# Shaping a nanobody's interface with a HicB-like antitoxin

The target, a HicB-like antitoxin from Alphaproteobacteria: MYRVWYWAMIDRDSDGRVVASVPDLDDVAVSASSEKDALAHLTVLAAERVRAAVEGGQRVPGRRHFTELPSRFRTKEIGRAIIPVEVGRTAAWPAPPFEMSP

The starting nanobody: QVQLVESGGGVVQPGRSLRLSCAASGSISSILMMGWYRQAPGKQRELVASIITRNDVTNYADSVKGRFTISRDNSKNTMYLQMNSLKPEDTAVYYCYALKDRGGGGSKYRADLYWGQGTQVTVSS

In silico complex, binder last:
Amino acid sequence: MYRVWYWAMIDRDSDGRVVASVPDLDDVAVSASSEKDALAHLTVLAAERVRAAVEGGQRVPGRRHFTELPSRFRTKEIGRAIIPVEVGRTAAWPAPPFEMSP
Amino acid sequence: QVQLVESGGGVVQPGRSLRLSCAASGSISSILMMGWYRQAPGKQRELVASIITRNDVTNYADSVKGRFTISRDNSKNTMYLQMNSLKPEDTAVYYCYALKDRGGGGSKYRADLYWGQGTQVTVSS
Repeated sequence: MYRVWYWAMIDRDSDGRVVASVPDLDDVAVSASSEKDALAHLTVLAAERVRAAVEGGQRVPGRRHFTELPSRFRTKEIGRAIIPVEVGRTAAWPAPPFEMSP
Repeated sequence: QVQLVESGGGVVQPGRSLRLSCAASGSISSILMMGWYRQAPGKQRELVASIITRNDVTNYADSVKGRFTISRDNSKNTMYLQMNSLKPEDTAVYYCYALKDRGGGGSKYRADLYWGQGTQVTVSS
């Protein structure tokens, strides 16, 4: 079991909710009322996304460079964070993410 | 469009057990993950346990491993948290949560977070 760090993009949608997503994990995303909630639950959901990919015979996706993160047209980007994603059957509860301003 | 109702909280002595329930209703057909978080007075909210609906993979915070067990009853759309060997440090409001796939949106793993009103658990002698 090991940890891989991915960039999460943090956006605000037209309804005012916070959306956190991981472009390198096929835009796995969580929408919530706060950044903290979105990131915490995204970290857990991302680990399941990676687990499902590995079970299906796919390699663990690589992390793109910060400058290669996509532009969003229908949401306002409000931040970016690097999040820890556990890979393995007995993943520990992930470490808290920290944020970076764009 | 998802409603979550917690029950089973209360006041118990250290070393005792409680079982929390979370009943889900509304548009529940595409819930990807359910779980529990808790918040004690003066502390930050922490994730306690989660369960993935497609494969029943569970995760636990280190502070509750070996004492708490999350489970689901698929026929009743109800999730449980069995809390054994309770300690004063477990005193908190416990919230059920669910991550629901948006449906029709693209990625299978784009989810909206829903949570309940919370149930108080107090462990005190």

The site is a target helix carrying D37, H41, V44, L45 and E48, flanked by a strand around A29 and S31 and a loop bearing W93. The nanobody's CDR3 pairs with the strand, backbone to backbone, while its CDR2 lies against the helix near target E48. Numbering runs sequentially along each chain rather than by an antibody scheme.

Every structure and every effect on binding here is a computational prediction, not a measurement. Each mutant is made from, and compared with, the best design so far, which we call the template.

## CDR3 and CDR2 along the helix

True or false: Y97->V is predicted to outperform the template. False, it is predicted to underperform. The binder's Y97, at the base of CDR3, rests against target H41. The model cannot place the mutant with confidence, so we can only infer that a short, nonpolar valine is a poor partner for that histidine.

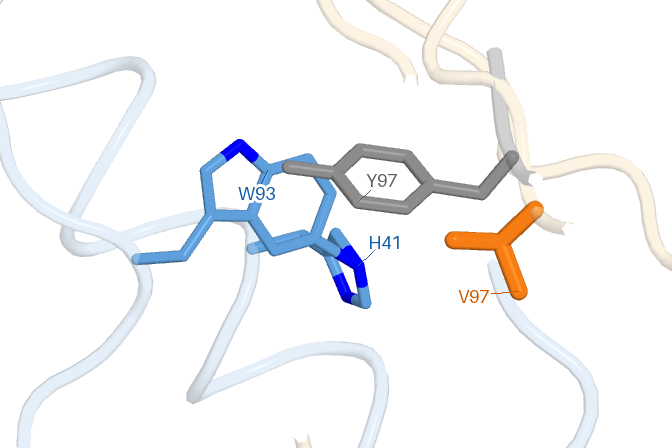
Y97->V near target H41 and W93, with the old side chain in gray, the new one in orange and target residues in blue. In every panel, a dashed line is a polar contact in that particular model; some don't hold up in repeat predictions, and the text doesn't count them.

Is N55->D/N59->Y/L99->I a stronger binder in the model? No, it's a weaker one. In the template, N55 in CDR2 hydrogen-bonds to target E48, N59 grazes target A91 and W93, and L99 in CDR3 sits on target V30 and H41. The mutant has no reliable pose. An aspartate beside a glutamate could be repelled, but any of the substitutions may be responsible.

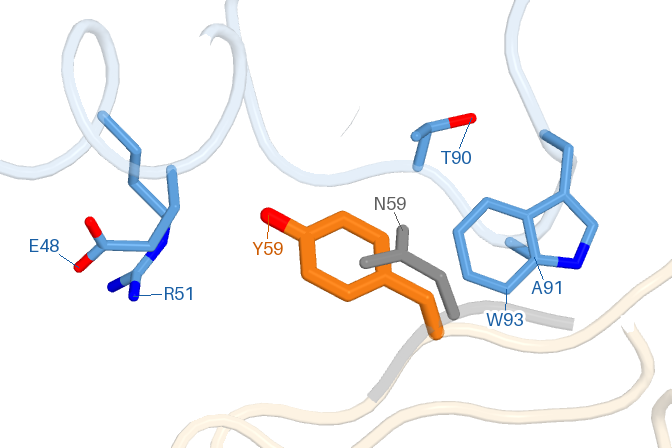
N59->Y with target E48, R51, T90, A91 and W93.

Any predicted binding benefit from Y97->E? Yes, a large one, and this mutant becomes the template. Glutamate still lies against target H41 and adds a hydrogen bond to it, which plausibly explains the gain. The binder also shifts. Its R110 forms a salt bridge with target D27, its R54 nears the like-charged target R51, and its M33, I52 and V57 leave their spots on the helix.

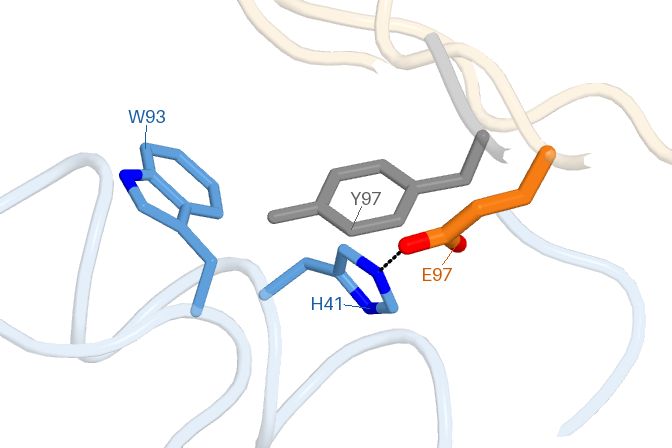
Y97->E with target H41 and W93.

## CDR1 and the strand edge

True or false: L32->F would outperform the template in the model. False, the two would tie, so the template stays. The binder's L32, in CDR1, only brushes target L45. In a shifted pose, phenylalanine settles on target P97 instead, while the binder's R54 loses its salt bridge to target E48. Gains and losses may simply cancel.

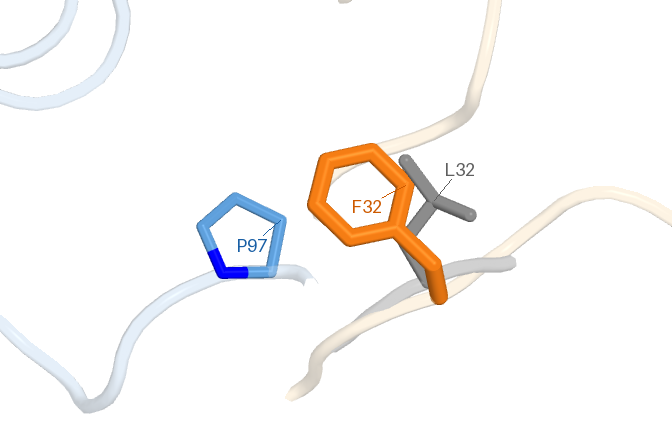
L32->F near target P97, with the old binder laid onto the new pose.

Is S107->D/Y109->M expected to bind more strongly? No, far more weakly. The binder's Y109, in CDR3, covers target V28, L45 and R49. Methionine keeps the first two and the backbone bond to target A29, but stops packing on R49. Position 107, which hardly touched the target, now bonds to R49 through its backbone but also puts a negative charge near target D26. Repulsion and thinner packing are both plausible causes.

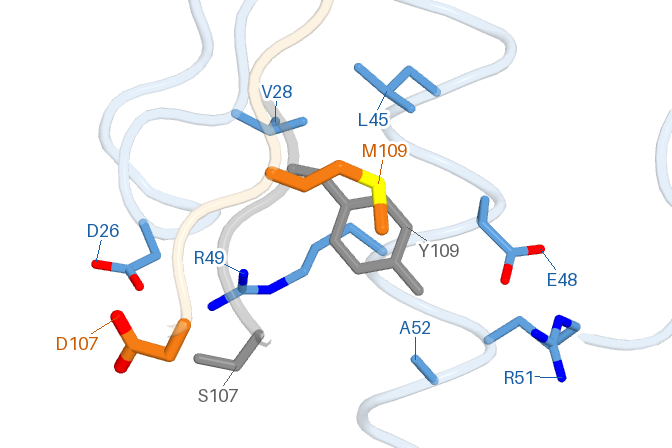
S107->D/Y109->M among target D26, V28, L45, E48 and R49.

## CDR2 and the middle of CDR3

Any computed benefit from I52->R/N59->M/K108->N? None. It's a serious liability. In CDR2, arginine trades isoleucine's packing on target W93 for a salt bridge to target E48, close to the positive target R51. M59 gives up asparagine's contact with target A92, and N108 loses lysine's contact with target D26. The pose moves and the binder's R54 lets go of E48, so the new bridge may only replace an old one.

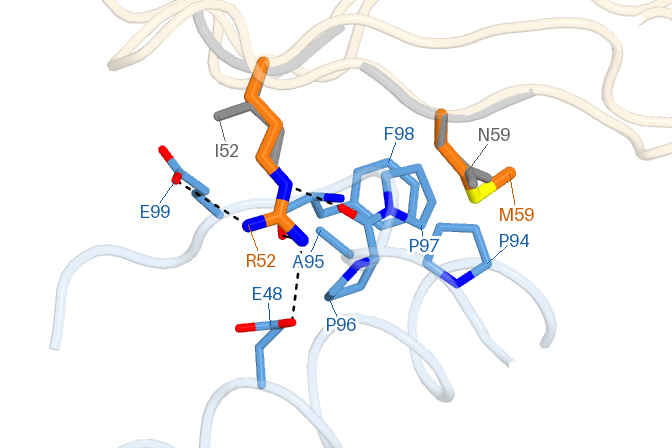
I52->R/N59->M near target E48 and P94 to E99, with the old binder laid onto the new pose.

True or false: I52->Y/V57->T is predicted to beat the template. True, and both substitutions are carried forward. Position 52 moves from packing on target W93 to hydrogen-bonding with target E48, which a tyrosine hydroxyl can do without adding charge near target R51. T57 drops valine's contact with target T90. Elsewhere, the binder's W115 bonds to target D37 and its R110 loses the salt bridge to target D27. Tyrosine looks the likelier contributor, but it is not tested alone.

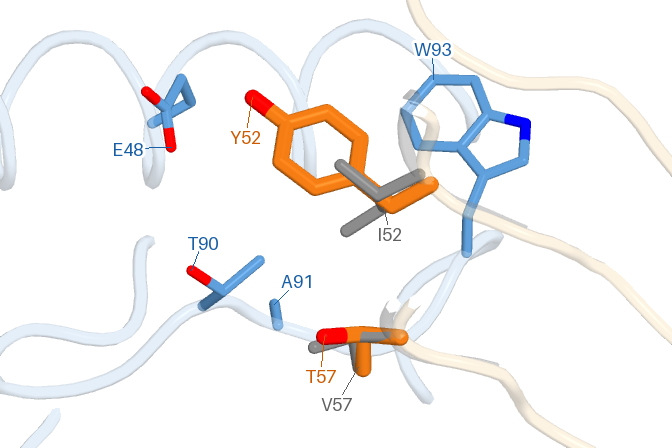
I52->Y/V57->T with target E48, T90, A91 and W93.

Is K108->H/Y109->M/D112->L a stronger binder by prediction? No, a much weaker one. Of these CDR3 residues, K108 and D112 touch the target only lightly, while Y109 spans target V28, L45, E48 and R49. No dependable pose emerges for the mutant. Methionine at 109 again accompanies a large drop, which makes it a suspect without isolating it.

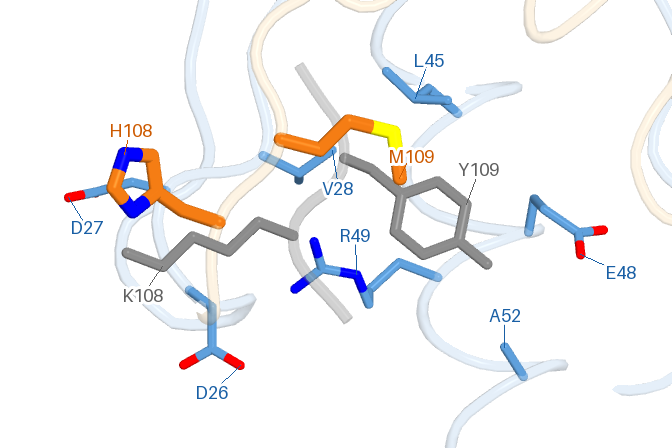
K108->H/Y109->M near target D26, D27, V28, L45 and R49.

Any modelled benefit from L32->F/N59->I? None, it's a liability. Both positions go from glancing contacts to real packing, F32 on target M100 and I59 on target W93. But the binder shifts, losing the salt bridge from its R54 to target E48 and the hydrogen bond from its S50 to the W93 backbone. The new contacts apparently do not pay for that move.

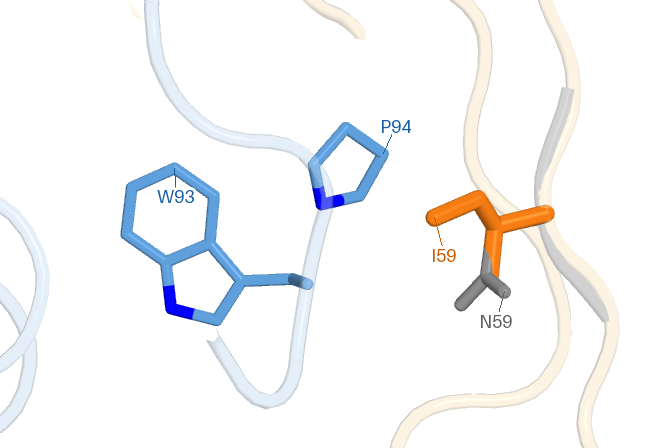
N59->I near target W93 and P94, with the old binder laid onto the new pose.

True or false: N59->F/R110->S should outperform the template in the model. False, it falls far behind. The binder's R110 hydrogen-bonds to the backbone of target D26 and D27, an acidic spot that suits arginine and that serine is probably too short to reach. A bulky ring at 59 could also disturb the target's W93 loop. With no trustworthy pose, the two explanations cannot be separated.

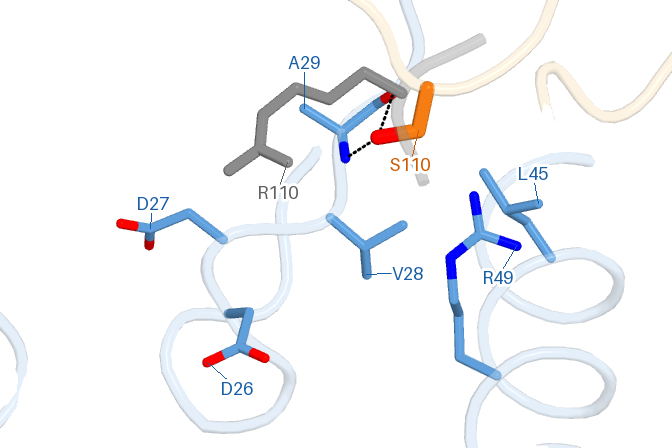
R110->S near target D26, D27, V28 and A29.

## Around target E48, W93 and H41

Is Y52->F/E97->Y predicted to be a stronger binder? No, it's far weaker. The binder's F52 still touches target E48 and its Y97 still touches target H41, but neither makes the earlier hydrogen bond. The pose shifts, and the binder's M33 moves from target W93 back to target V44. Since glutamate at 97 was a large gain alone, undoing it probably explains much of the loss.

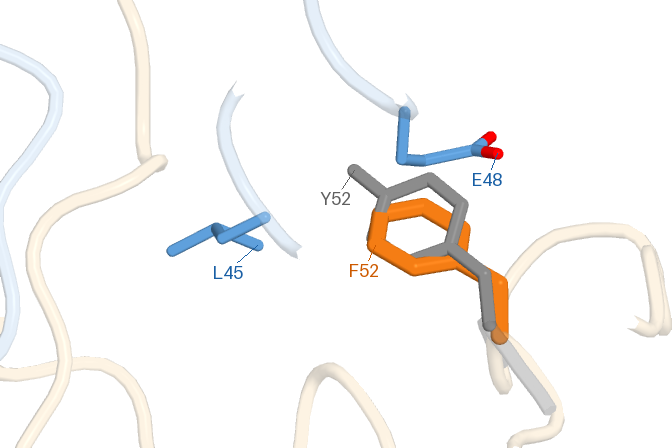
Y52->F near target L45 and E48, with the old binder laid onto the new pose.

Any predicted benefit from N59->I alone? None, it does harm. This CDR2 position merely swaps a faint contact with target W93 for a faint one with target P94, so the contacts don't explain the result. It does suggest that isoleucine could account for the drop when paired with L32->F.

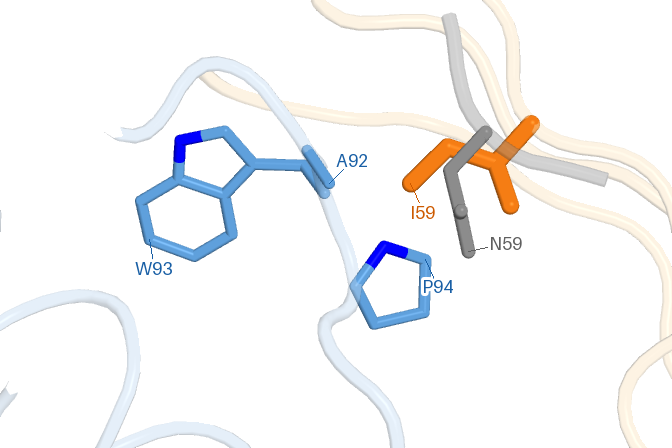
N59->I beside target A92, W93 and P94.

True or false: M33->S/E97->Y would come out ahead in the model. False, it would trail by a wide margin. In CDR1, the small serine loses methionine's packing on target W93, and tyrosine at 97 again gives up the hydrogen bond to target H41. The binder's Y37 bonds to that histidine instead, apparently without making up the difference. The cost of S33 itself is unknown.

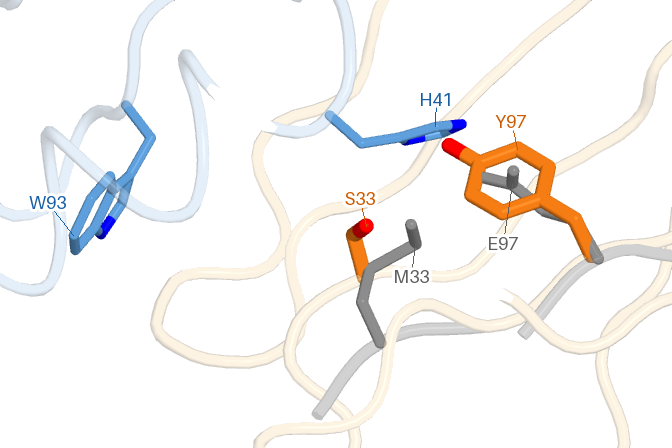
M33->S/E97->Y with target H41 and W93.

Is L32->F/Y52->F/E97->Y a stronger binder in the calculation? No, it's much weaker. The model finds no convincing placement, so there are no new contacts to read. As in Y52->F/E97->Y, the groups that hydrogen-bond to target E48 and H41 are gone, and a larger side chain at binder position 32 brings no rescue.

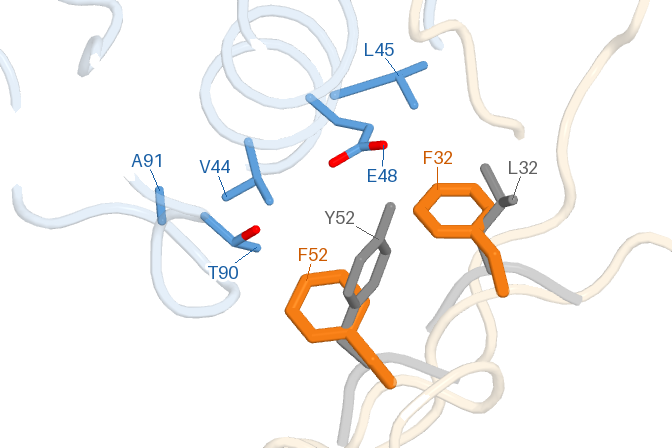
L32->F/Y52->F near target V44, L45 and E48, with the mutant laid onto the earlier design's pose.

Any expected benefit from R54->S/E97->L? None, the penalty is large. Serine in CDR2 ends the repulsion from target R51 but also the salt bridge to target E48. In a shifted pose, the binder's L97 leaves target H41 and just skims target W93. Both losses may count, and the result fits the idea that H41 prefers a hydrogen-bonding partner at 97.

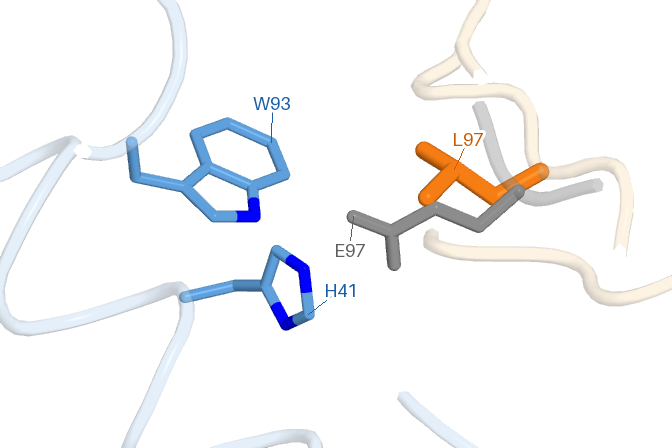
E97->L with target H41 and W93.

## The helix face and the neighboring strand

True or false: I31->F/L32->F/D101->F is predicted to outperform the template. True, and this mutant becomes the template. The binder's F32, where leucine only brushed target L45, now nestles among target V44, L45, E48 and W93. F101 in CDR3 also reaches L45, where aspartate had no steady contact, while position 31 stays off the target. Covering this greasy patch is a likely reason for the gain. L32->F alone only tied on an earlier template, so the credit stays with the set.

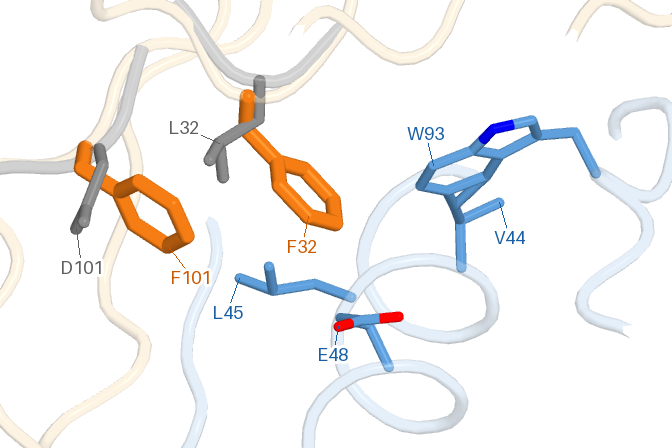
L32->F/D101->F with target V44, L45, E48 and W93.

Is Y52->K/Y109->K/L113->Q a stronger binder in the model? No, it binds about as well, and the template stays. The binder's Y52, by now resting on target W93, becomes a lysine that salt-bridges target E48. K109 leaves target V28, L45 and R49 for a salt bridge with target D26. Q113 trades leucine's packing on target D37 and H41 for hydrogen bonds to target S33 and D37. The pose shifts, but 109 and 113 keep their backbone bonds to the strand. Polar gains seem to offset the lost packing.

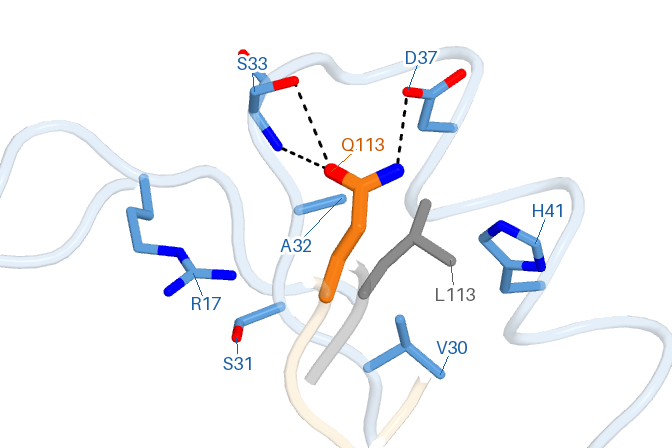
L113->Q with target R17, S31, A32, S33, D37 and H41.

## What this target wants

The best design carries Y97->E, I52->Y/V57->T and I31->F/L32->F/D101->F. It has a confidently modelled interface and is predicted to bind far better than the starting nanobody.

Its sequence: QVQLVESGGGVVQPGRSLRLSCAASGSISSFFMMGWYRQAPGKQRELVASIYTRNDTTNYADSVKGRFTISRDNSKNTMYLQMNSLKPEDTAVYYCEALKFRGGGGSKYRADLYWGQGTQVTVSS

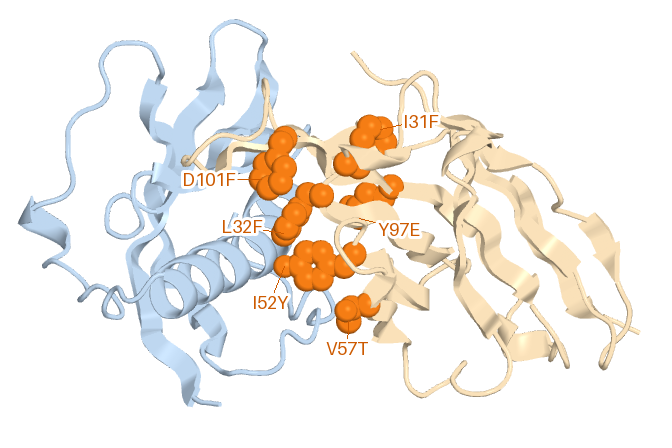
The whole final complex, with the target in pale blue, the binder in pale orange and side chains that differ from the start as orange spheres.

Above all, the predictions favor glutamate at binder position 97, hydrogen-bonded to target H41. Tyrosine and valine both do worse there, and so does a mutant carrying leucine.

They also favor hydrophobic cover for the helix and loop: binder F32 and F101 over target L45, L99 on target V30 and H41, and M33 and Y52 against target W93. Tyrosine at 52 can either pack there or bond to target E48, depending on the design.

Along the strand, binder positions 109, 111 and 113 pair by their backbones with target A29 and S31. Tyrosine at 109 and leucine at 113 add packing, though lysine and glutamine are tolerated in a combination that supplies new polar contacts. Around this core, the best design answers the target's acids with arginines: binder R45 to target D37, R54 to target E48 and R110 to target D27.

The predictions argue against replacing the binder's N59 with a larger hydrophobic residue. Every such mutant does worse, although only isoleucine is tested alone. Methionine at 109, aspartate at 55 or 107, and serine at 33, 54 or 110 also deserve caution, with the caveat that each appears only alongside other substitutions.